Client: The target is an HTH arsR-type domain-containing protein from Candidatus Woesearchaeota, and the sequence may be only one domain of it. The binder is a nanobody. Residues are numbered sequentially along each chain as shown, not by an antibody scheme.
Target: MRCKIKGVVHKKIHSNYKKYINKLIFLNIMPEQLSSFRIVFGNTPTVKVLDFLLEHREFDYSLTEIARNADVGWSTLYQFWPGFVKLGLVKKTRNIGRATLYKLDEKNSLVKGLIELDRKVSEVMVEKELSKRSFVKVKH
Starting nanobody: QVQLQESGGGLVQAGGSLRLSCAASGNVGSIDNAGWYRQAPGKEREFVAGIDGGITNYADSVKGRFTISRDNAKNTVYLQMNSLKPEDTAVYYCAAEFRGRNRWYWGQGTQVTVSS

This is the structural model for those sequences.
Amino acid sequence: MRCKIKGVVHKKIHSNYKKYINKLIFLNIMPEQLSSFRIVFGNTPTVKVLDFLLEHREFDYSLTEIARNADVGWSTLYQFWPGFVKLGLVKKTRNIGRATLYKLDEKNSLVKGLIELDRKVSEVMVEKELSKRSFVKVKH
Amino acid sequence: QVQLQESGGGLVQAGGSLRLSCAASGNVGSIDNAGWYRQAPGKEREFVAGIDGGITNYADSVKGRFTISRDNAKNTVYLQMNSLKPEDTAVYYCAAEFRGRNRWYWGQGTQVTVSS
């Protein structure tokens, strides 16, 4: 059975492990269902939004774009978005017309922790998959 | 000091209408993002309607009956509530983000009571 689910994304922040995970998915060696982050922390609306923002740290997005790309209902996003702002997880960057754009606030210590956690989760999942492949090959 | 003040709540019969207003006071810039939320007794606060730029969105339970709008000149956000039902009974809160500030501000709430 094969499901194509968006996993580790193309983010260029000195992450050899994320590039490696993407290569494994492309070669169909590591079947994609959920990103490593969502596998570990759950596929809930808040985690889906954090996963999207962690994956796309180079760009800013409107709330409409965040909801659409994270596959979260707009009403659901608005339910918890003020909490993200209160915790300092996200910041406004600019306005385009009347739309307000946001991204993770990488100066915030919680965000720095999330970035490191996302990196470690990706590393652990790659190491786990490589160990499975080596073990299977060697057993016979 | 920034304050949001809701007004327009009250007691209304089912099928009736109310218009809530949320006026910003203090030394604030333009509204970037705003929304209405409500909390019924014994329930968690829930999203009702939001406006981000010119784009509006609504909770499914109010879609087609409620309309959010804003007047940028008055720094005021409105919620027009039509075809009110008893289940719309709640304290309604306005929330907004202002240009140049990275914080959501909340009003103290206004009671809406819809009787059968």
What does the binder face?

Consultant: A surface made of helix and strand. The target's helical side offers Trp74, Ser75, Tyr78, Gln79, Pro82 and Val85; its strands offer Lys92, Asn95 and Tyr102, with Arg98 in a loop. So there are aromatic and greasy patches beside positive charge. In the starting model, binder Asp32 forms a salt bridge with target Lys92, binder Trp104 rests against Pro82 and Val85, and framework residues such as Phe47 cover the helix.

Client: How are the swaps judged?

Consultant: Everything here is computed, not measured: a model predicts each complex, and each design's interface is rated against that of the reference, the best design so far. Whether any of them binds in reality is unknown.

Client: The first trial puts tyrosine in place of Gly53, in CDR2. What happens?

Consultant: Gly53 only brushes target Arg98 and Ala99. The swap comes out far behind in the prediction, and the reference stays. The model finds no placement of Tyr53 it can trust, perhaps because so large a side chain is hard to fit here.

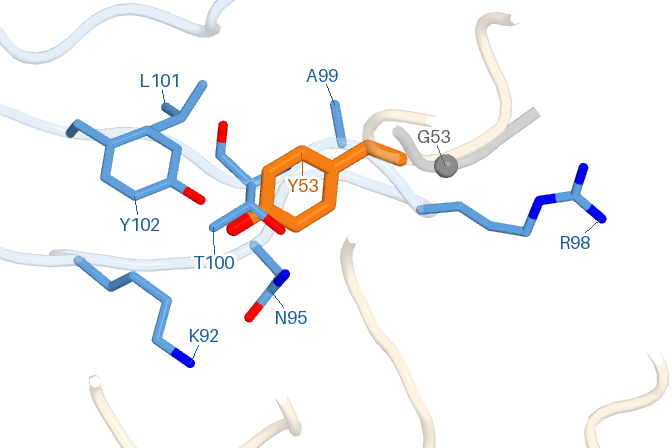
Tyrosine in place of binder Gly53, in orange with the old residue in gray, laid onto the earlier pose near target Arg98, Ala99 and Thr100 in blue. Dashes in these pictures mark polar contacts in a single prediction; the text follows the consensus of the predictions, so the two can differ.

Client: Next, three CDR2 swaps together: phenylalanine in place of Gly50, isoleucine in place of Asp52 and threonine in place of Tyr58.

Consultant: In the reference, Gly50 lies lightly against target Trp74 and Tyr78, Asp52 has loose contacts from Ser62 to Thr100, and Tyr58 grazes Ser75. The trio is strongly disfavored by the calculation, so none is kept. No reliable pose emerges, and the trial can't say which swap is to blame.

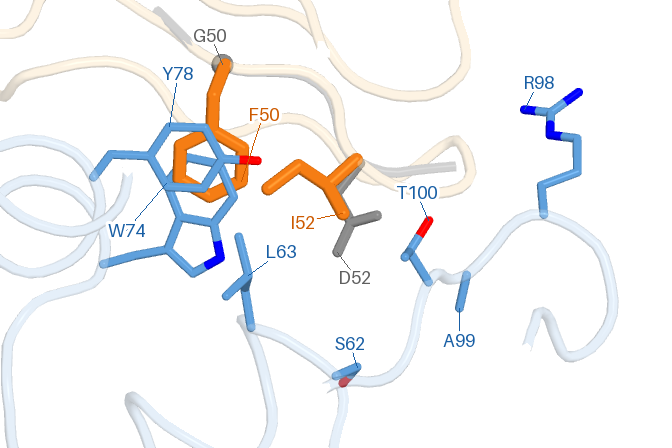
Isoleucine in place of binder Asp52 and phenylalanine in place of Gly50, laid onto the earlier pose near target Trp74, Tyr78, Arg98 and Thr100.

Client: And serine in place of Ala59, also in CDR2?

Consultant: Ala59 makes slight contact with target Ser75. Predicted affinity is essentially unchanged, and the reference keeps its alanine. Ser59 touches Ser75 just as lightly, which suggests that one added hydroxyl matters little at this spot.

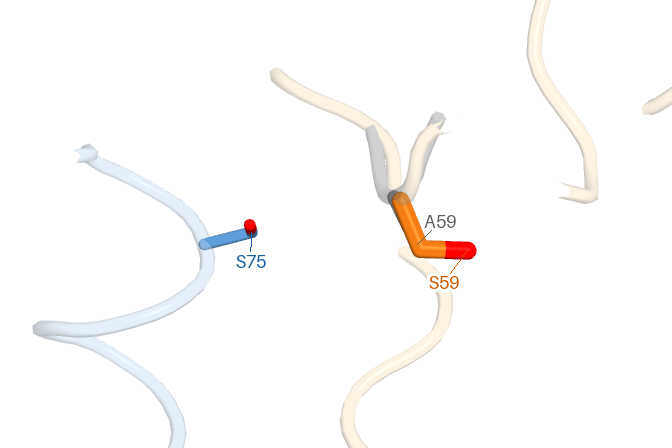
Serine in place of binder Ala59, beside target Ser75.

Client: Now CDR3, with tyrosine in place of Arg99.

Consultant: Arg99 lies against target Asn95 and hydrogen-bonds to it. Without it, the design is expected to be a far weaker binder, and the arginine stays. The new tyrosine has no dependable position in the model. Losing a charged, strongly polar side chain beside a polar asparagine is a likely reason.

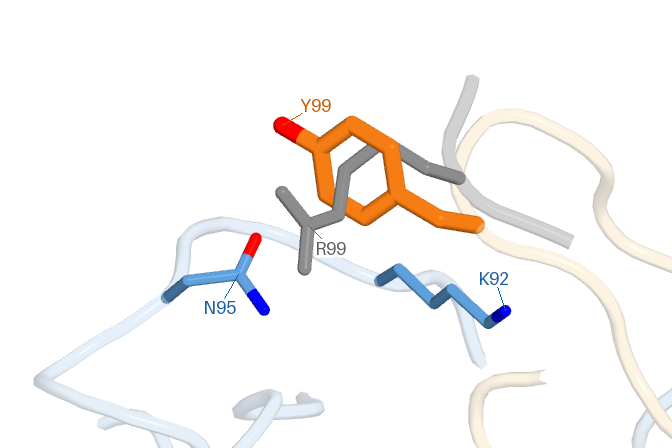
Tyrosine in place of binder Arg99, near target Lys92 and Asn95.

Client: Back in CDR2, proline goes in place of Gly50 and tyrosine in place of Ile51.

Consultant: Both old residues have only light contact with target Trp74 and Tyr78. The pair is far inferior by the score, and neither swap is carried forward. The predicted pose is too uncertain to read contacts from. Both newcomers are bulkier than what they replace, so crowding is possible, but the two effects can't be separated.

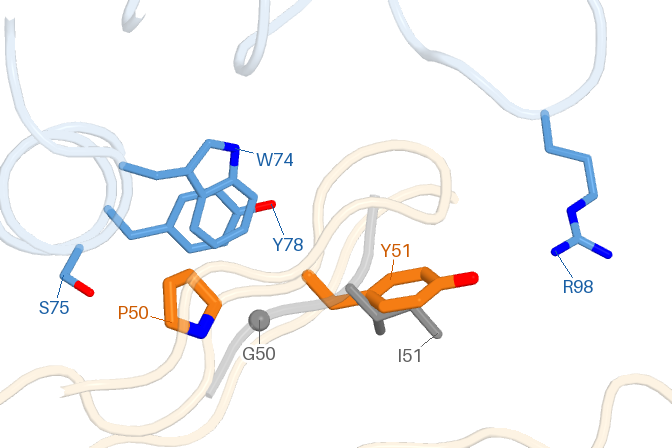
Proline in place of binder Gly50 and tyrosine in place of Ile51, laid onto the earlier pose near target Trp74, Ser75 and Tyr78.

Client: What about leucine in place of Asp52, with nothing else altered?

Consultant: Asp52 sits loosely among target Leu63, Trp74, Tyr78, Arg98, Ala99 and Thr100. The leucine version falls far behind in the prediction, and the reference holds. No trustworthy pose comes back. Since this swap stands alone, the loss belongs to position 52: a greasy side chain probably can't replace a negative one near Arg98 and Thr100.

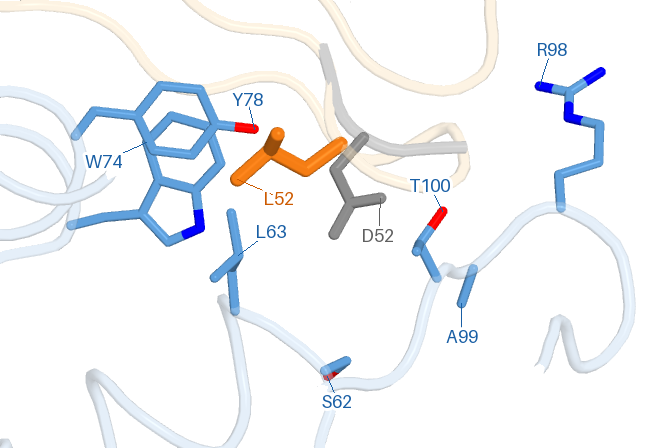
Leucine in place of binder Asp52, laid onto the earlier pose near target Tyr78, Arg98, Ala99 and Thr100.

Client: Then valine in place of Gly53, together with tyrosine in place of Asn57.

Consultant: Gly53 has its faint touch on target Arg98 and Ala99, while Asn57 rests on Trp74. This pair comes out clearly ahead in the prediction and becomes the new reference. Val53 now lies against Arg98 and Ala99. Tyr57 keeps Trp74, adds Tyr78 and hydrogen-bonds to Thr64. Binder Asp52, itself unaltered, gains hydrogen bonds to Thr100. An aromatic ring plausibly suits the aromatic pair Trp74 and Tyr78, but the trial doesn't divide the credit between the swaps.

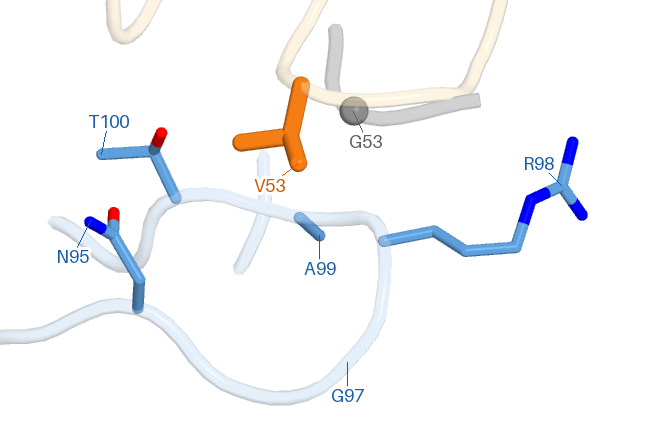
Valine in place of binder Gly53, near target Arg98, Ala99 and Thr100.

Client: On that design, glutamine goes in place of Asn102 in CDR3.

Consultant: Asn102 lies against target Lys91, and its side chain hydrogen-bonds to the backbone of Lys92. The single swap is favored by the calculation, plainly so, and Gln102 joins the reference. It keeps the hydrogen bond and now contacts both lysines. The likely gain is reach: the same amide on a longer side chain.

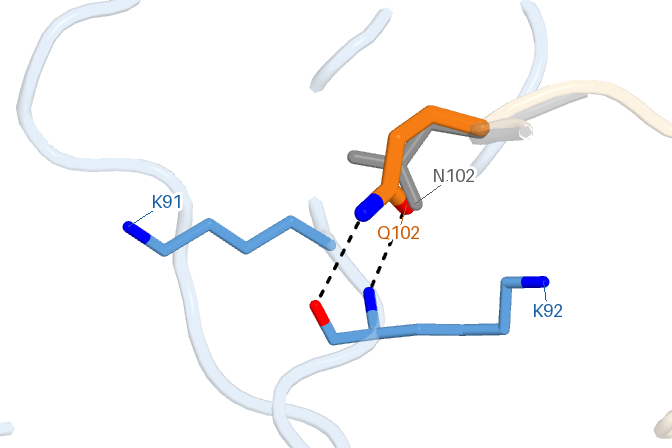
Glutamine in place of binder Asn102, near target Lys91 and Lys92.

Client: Three at once again: tyrosine in place of Asp32, serine in place of Ile55 and serine in place of Tyr57.

Consultant: Asp32 holds target Lys92 by a salt bridge and Asn95 by a hydrogen bond. Ile55 leans on Arg98, and Tyr57 has its contacts with Thr64, Trp74 and Tyr78. Predicted affinity is far lower, and all three swaps are dropped. The model no longer settles on a pose. Giving up the negative charge facing Lys92 may well contribute, though its share is unknown.

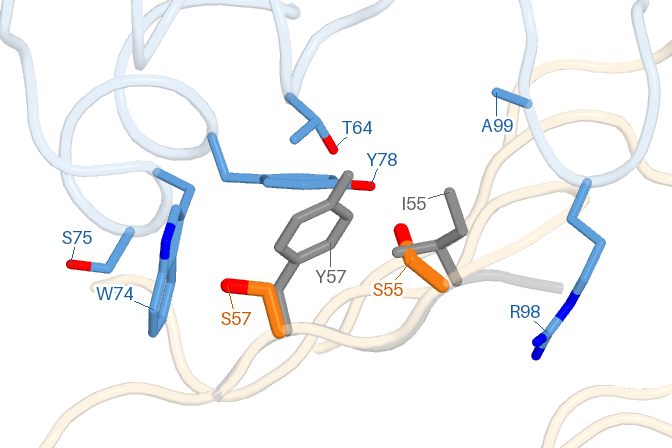
Serine in place of binder Tyr57 and serine in place of Ile55, laid onto the earlier pose near target Thr64, Trp74, Tyr78 and Arg98.

Client: The next trial returns glycine in place of Val53, and adds alanine in place of Gly54 and glutamate in place of Arg103.

Consultant: Val53 touches target Arg98 and Ala99, Gly54 has backbone hydrogen bonds with Arg98, and Arg103 is only marginally near Val85. Together the swaps are superior by the score, by a clear margin, and all three enter the reference. Gly53 is back to a faint touch on Arg98, Ala54 rests on Arg98 without the listed hydrogen bonds, and Glu103 stays marginal to Val85. These contacts don't explain the gain. A negative residue in place of a positive one might suit a lysine-bearing surface, but that is only a guess.

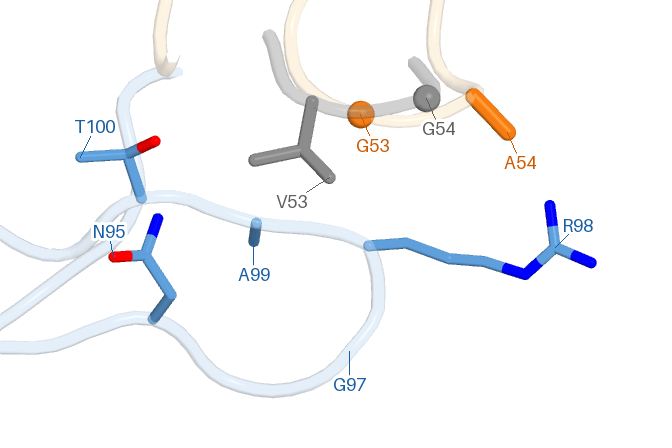
Glycine in place of binder Val53 and alanine in place of Gly54, near target Arg98, Ala99 and Thr100.

Client: From there, serine replaces Asp52, serine replaces Arg101 and isoleucine replaces Glu103.

Consultant: Asp52 now lies against target Ala99 and Thr100, with side-chain hydrogen bonds to Thr100. Arg101 uses its backbone to hydrogen-bond to Lys92, and Glu103 is marginal. The trio is expected to be a much weaker binder, so the reference is untouched. Ser52 loses Thr100 and merely grazes Tyr78, whereas Ser101 keeps the backbone bond and Ile103 is as marginal as before. The shorter, uncharged serine at 52 is a reasonable suspect, not a proven one.

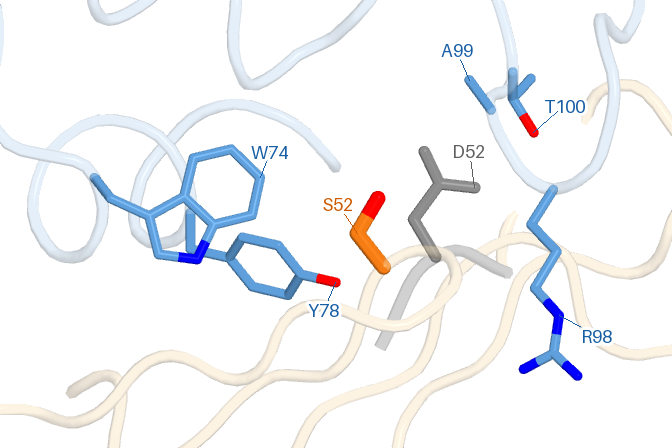
Serine in place of binder Asp52, near target Tyr78, Arg98, Ala99 and Thr100.

Client: Isoleucine in place of Tyr57, phenylalanine in place of Arg99, isoleucine in place of Trp104?

Consultant: Tyr57 hydrogen-bonds to target Thr64 and covers Trp74 and Tyr78, Arg99 holds Asn95, and Trp104 rests on Pro82 and Val85. The calculation disfavors this set heavily, and the reference stands. No believable pose is left. Two aromatic rings and one positive charge go at once, which probably costs contact in several places, but no single swap can be blamed.

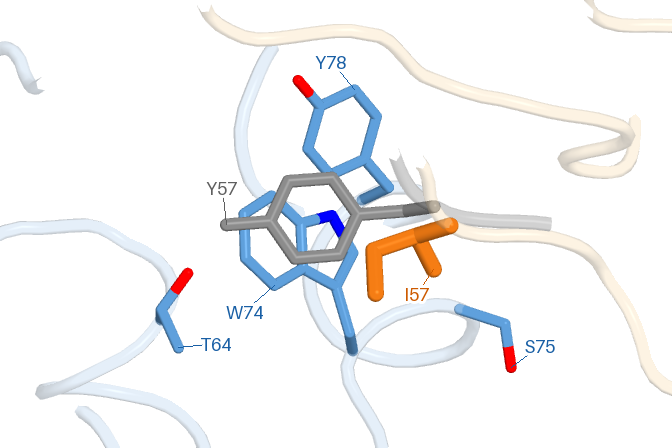
Isoleucine in place of binder Tyr57, near target Thr64, Trp74 and Tyr78.

Client: Leucine in place of Asp32, with alanine in place of Arg101.

Consultant: Asp32 brings its salt bridge to target Lys92 and its hydrogen bond to Asn95; Arg101 contributes a backbone hydrogen bond to Lys92. The pair comes out behind, plainly though not drastically, and isn't adopted. Leu32 still lies against Lys92 and Asn95, but without charge or hydrogen bond, while Ala101 keeps the backbone bond. The lost salt bridge is the likelier cause.

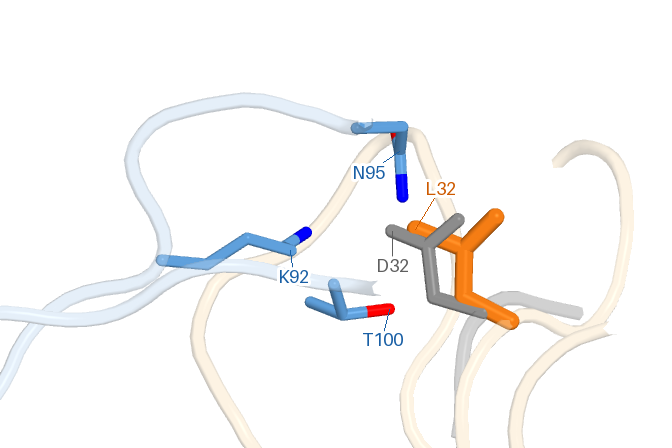
Leucine in place of binder Asp32, near target Lys92, Asn95 and Thr100.

Client: Serine in place of Glu97 and alanine in place of Gly100, both in CDR3.

Consultant: Glu97 lies against target Lys92 and Tyr102 and hydrogen-bonds to Tyr102; Gly100 only skims Lys92. By the score this design is far inferior, and the reference keeps both old residues. Ser97 retains just a trace of contact with Lys92 and Tyr102, Ala100 has no steady partner, and binder Asn33 loses Tyr78. Trading a negative side chain for a short neutral one near Lys92 probably hurts, though Ala100 may share the blame.

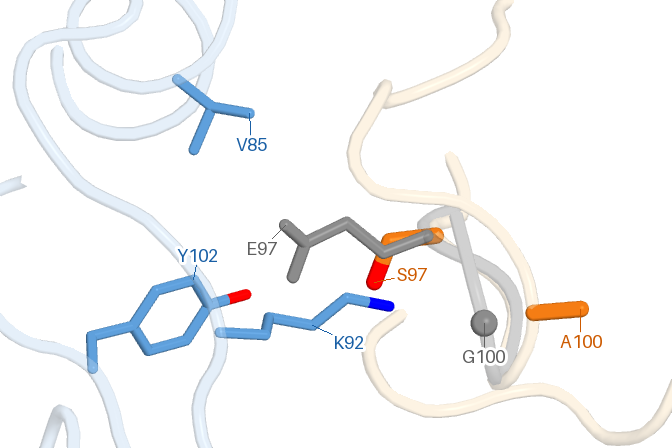
Serine in place of binder Glu97 and alanine in place of Gly100, near target Val85, Lys92 and Tyr102.

Client: Isoleucine in place of Asp52, proline in place of Ile55 and serine in place of Arg101.

Consultant: Asp52 has its hydrogen bonds to target Thr100, Ile55 lightly meets Thr64 and Arg98, and Arg101 has its backbone bond to Lys92. Predicted affinity drops sharply, and nothing carries over. The model offers no pose worth reading. Isoleucine can't make the aspartate's side-chain hydrogen bonds, a probable part of the loss, but the other two swaps cloud the picture.

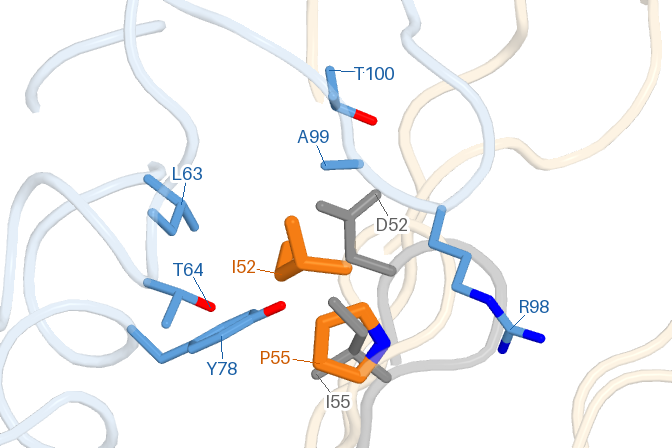
Isoleucine in place of binder Asp52 and proline in place of Ile55, laid onto the earlier pose near target Thr64, Tyr78, Arg98 and Thr100.

Client: Alanine in place of Gly53, plus histidine in place of Gly100.

Consultant: Both glycines have only faint contact, Gly53 with target Arg98 and Gly100 with Lys92. The double swap is expected to be a weaker binder, by a clear but not large step, and the glycines remain. Ala53 actually gains contact with Arg98, and His100 touches Lys92 as lightly as before. Asp52 loses its hydrogen bond to the backbone of Thr100, yet the contacts don't fully account for the result.

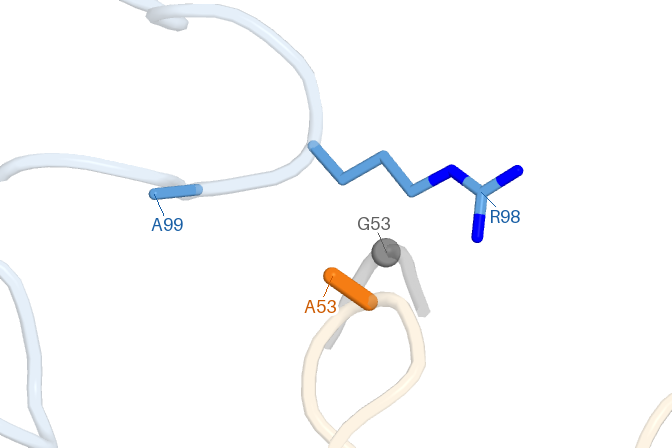
Alanine in place of binder Gly53, near target Arg98 and Ala99.

Client: Asparagine in place of Tyr57 and asparagine in place of Gln102, so both positions go back to their starting residues?

Consultant: Yes. Tyr57 serves target Thr64, Trp74 and Tyr78; Gln102 serves Lys91 and Lys92. The reversal is disfavored by the calculation, clearly but not hugely, so Tyr57 and Gln102 stay. Asn57 keeps only Trp74, and Asn102 has slight contact with Val85, Lys91 and Lys92 and no hydrogen bond. Two smaller side chains likely cover less of the target.

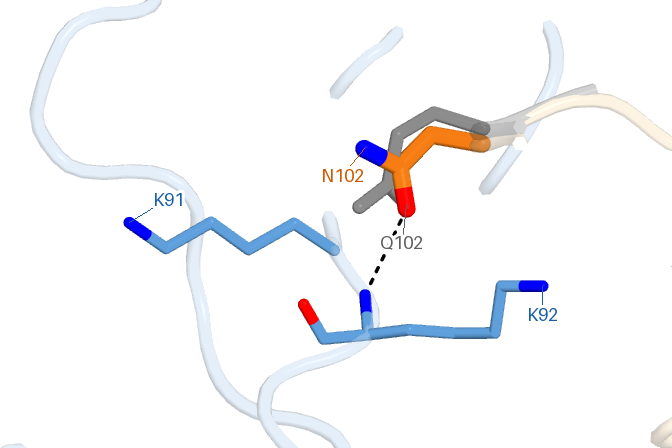
Asparagine in place of binder Gln102, near target Lys91 and Lys92.

Client: Lysine in place of Asn33, tryptophan in place of Phe98 and phenylalanine in place of Trp104.

Consultant: Asn33 hydrogen-bonds to target Tyr78 and Tyr102, Phe98 gives a backbone hydrogen bond to Lys92, and Trp104 covers Pro82 and Val85. This trio lands far behind in the prediction, and the reference survives. Its pose can't be trusted. An added positive charge near a lysine-bearing surface may be unwelcome, but the swaps aren't separated.

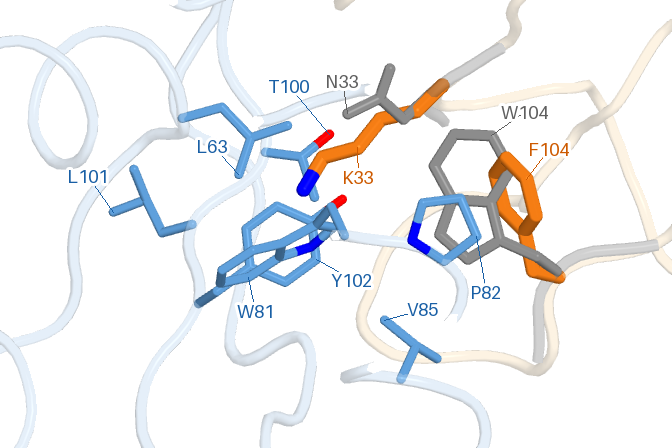
Phenylalanine in place of binder Trp104 and lysine in place of Asn33, laid onto the earlier pose near target Pro82, Val85 and Tyr102.

Client: Which design ends up best?

Consultant: The one carrying Ala54, Tyr57, Gln102 and Glu103, with Gly53 as at the start. It is predicted to be a far stronger binder than the starting nanobody, and its modelled interface is confident.
Final nanobody: QVQLQESGGGLVQAGGSLRLSCAASGNVGSIDNAGWYRQAPGKEREFVAGIDGAITYYADSVKGRFTISRDNAKNTVYLQMNSLKPEDTAVYYCAAEFRGRQEWYWGQGTQVTVSS

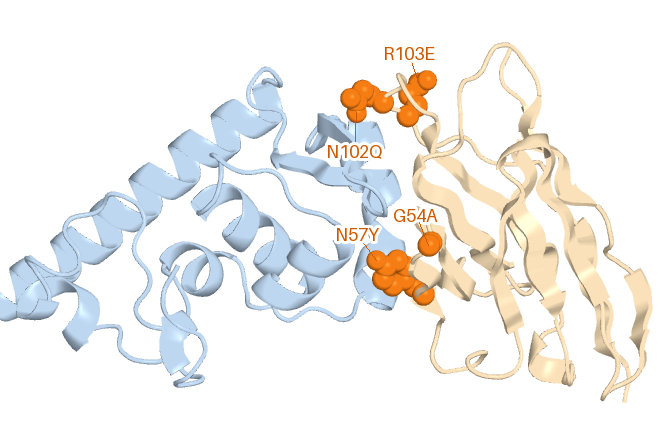
The whole final complex, target in pale blue and binder in pale orange, with side chains that differ from the start as orange spheres.

Client: So what does this target want from a binder?

Consultant: The predictions favor acids facing its strands. Asp52 is the clearest case: leucine alone fails badly, and isoleucine and serine fail in company. Asp32 and Glu97, near target Lys92, look valuable too, though they are only tested alongside other swaps. Arg99 should stay beside target Asn95: tyrosine alone is far worse, and phenylalanine fails within a group.

Client: And the other positions?

Consultant: At 102, a long amide is favored, since glutamine beats asparagine on its own. At 57, an aromatic ring with a hydroxyl suits target Thr64, Trp74 and Tyr78; every trial that removes it loses, but always with partners. Trp104 appears to matter against Pro82 and Val85, with the same caution. Ala54 and Glu103 arrive in a winning group, so their separate worth is unknown. Position 59 tolerates a small change.

Client: What should a designer avoid?

Consultant: Tyrosine at 53, greasy residues at 52, and the loss of Arg99, each shown by a single swap. Position 53 is otherwise unsettled, because valine and glycine both appear in winning groups and alanine in a losing one. Bulky swaps at 50 and 51 fare badly, but only in combination. Framework residues such as Phe47 and Arg45 contact the target and are never varied, so the predictions favor leaving them alone until they are tested.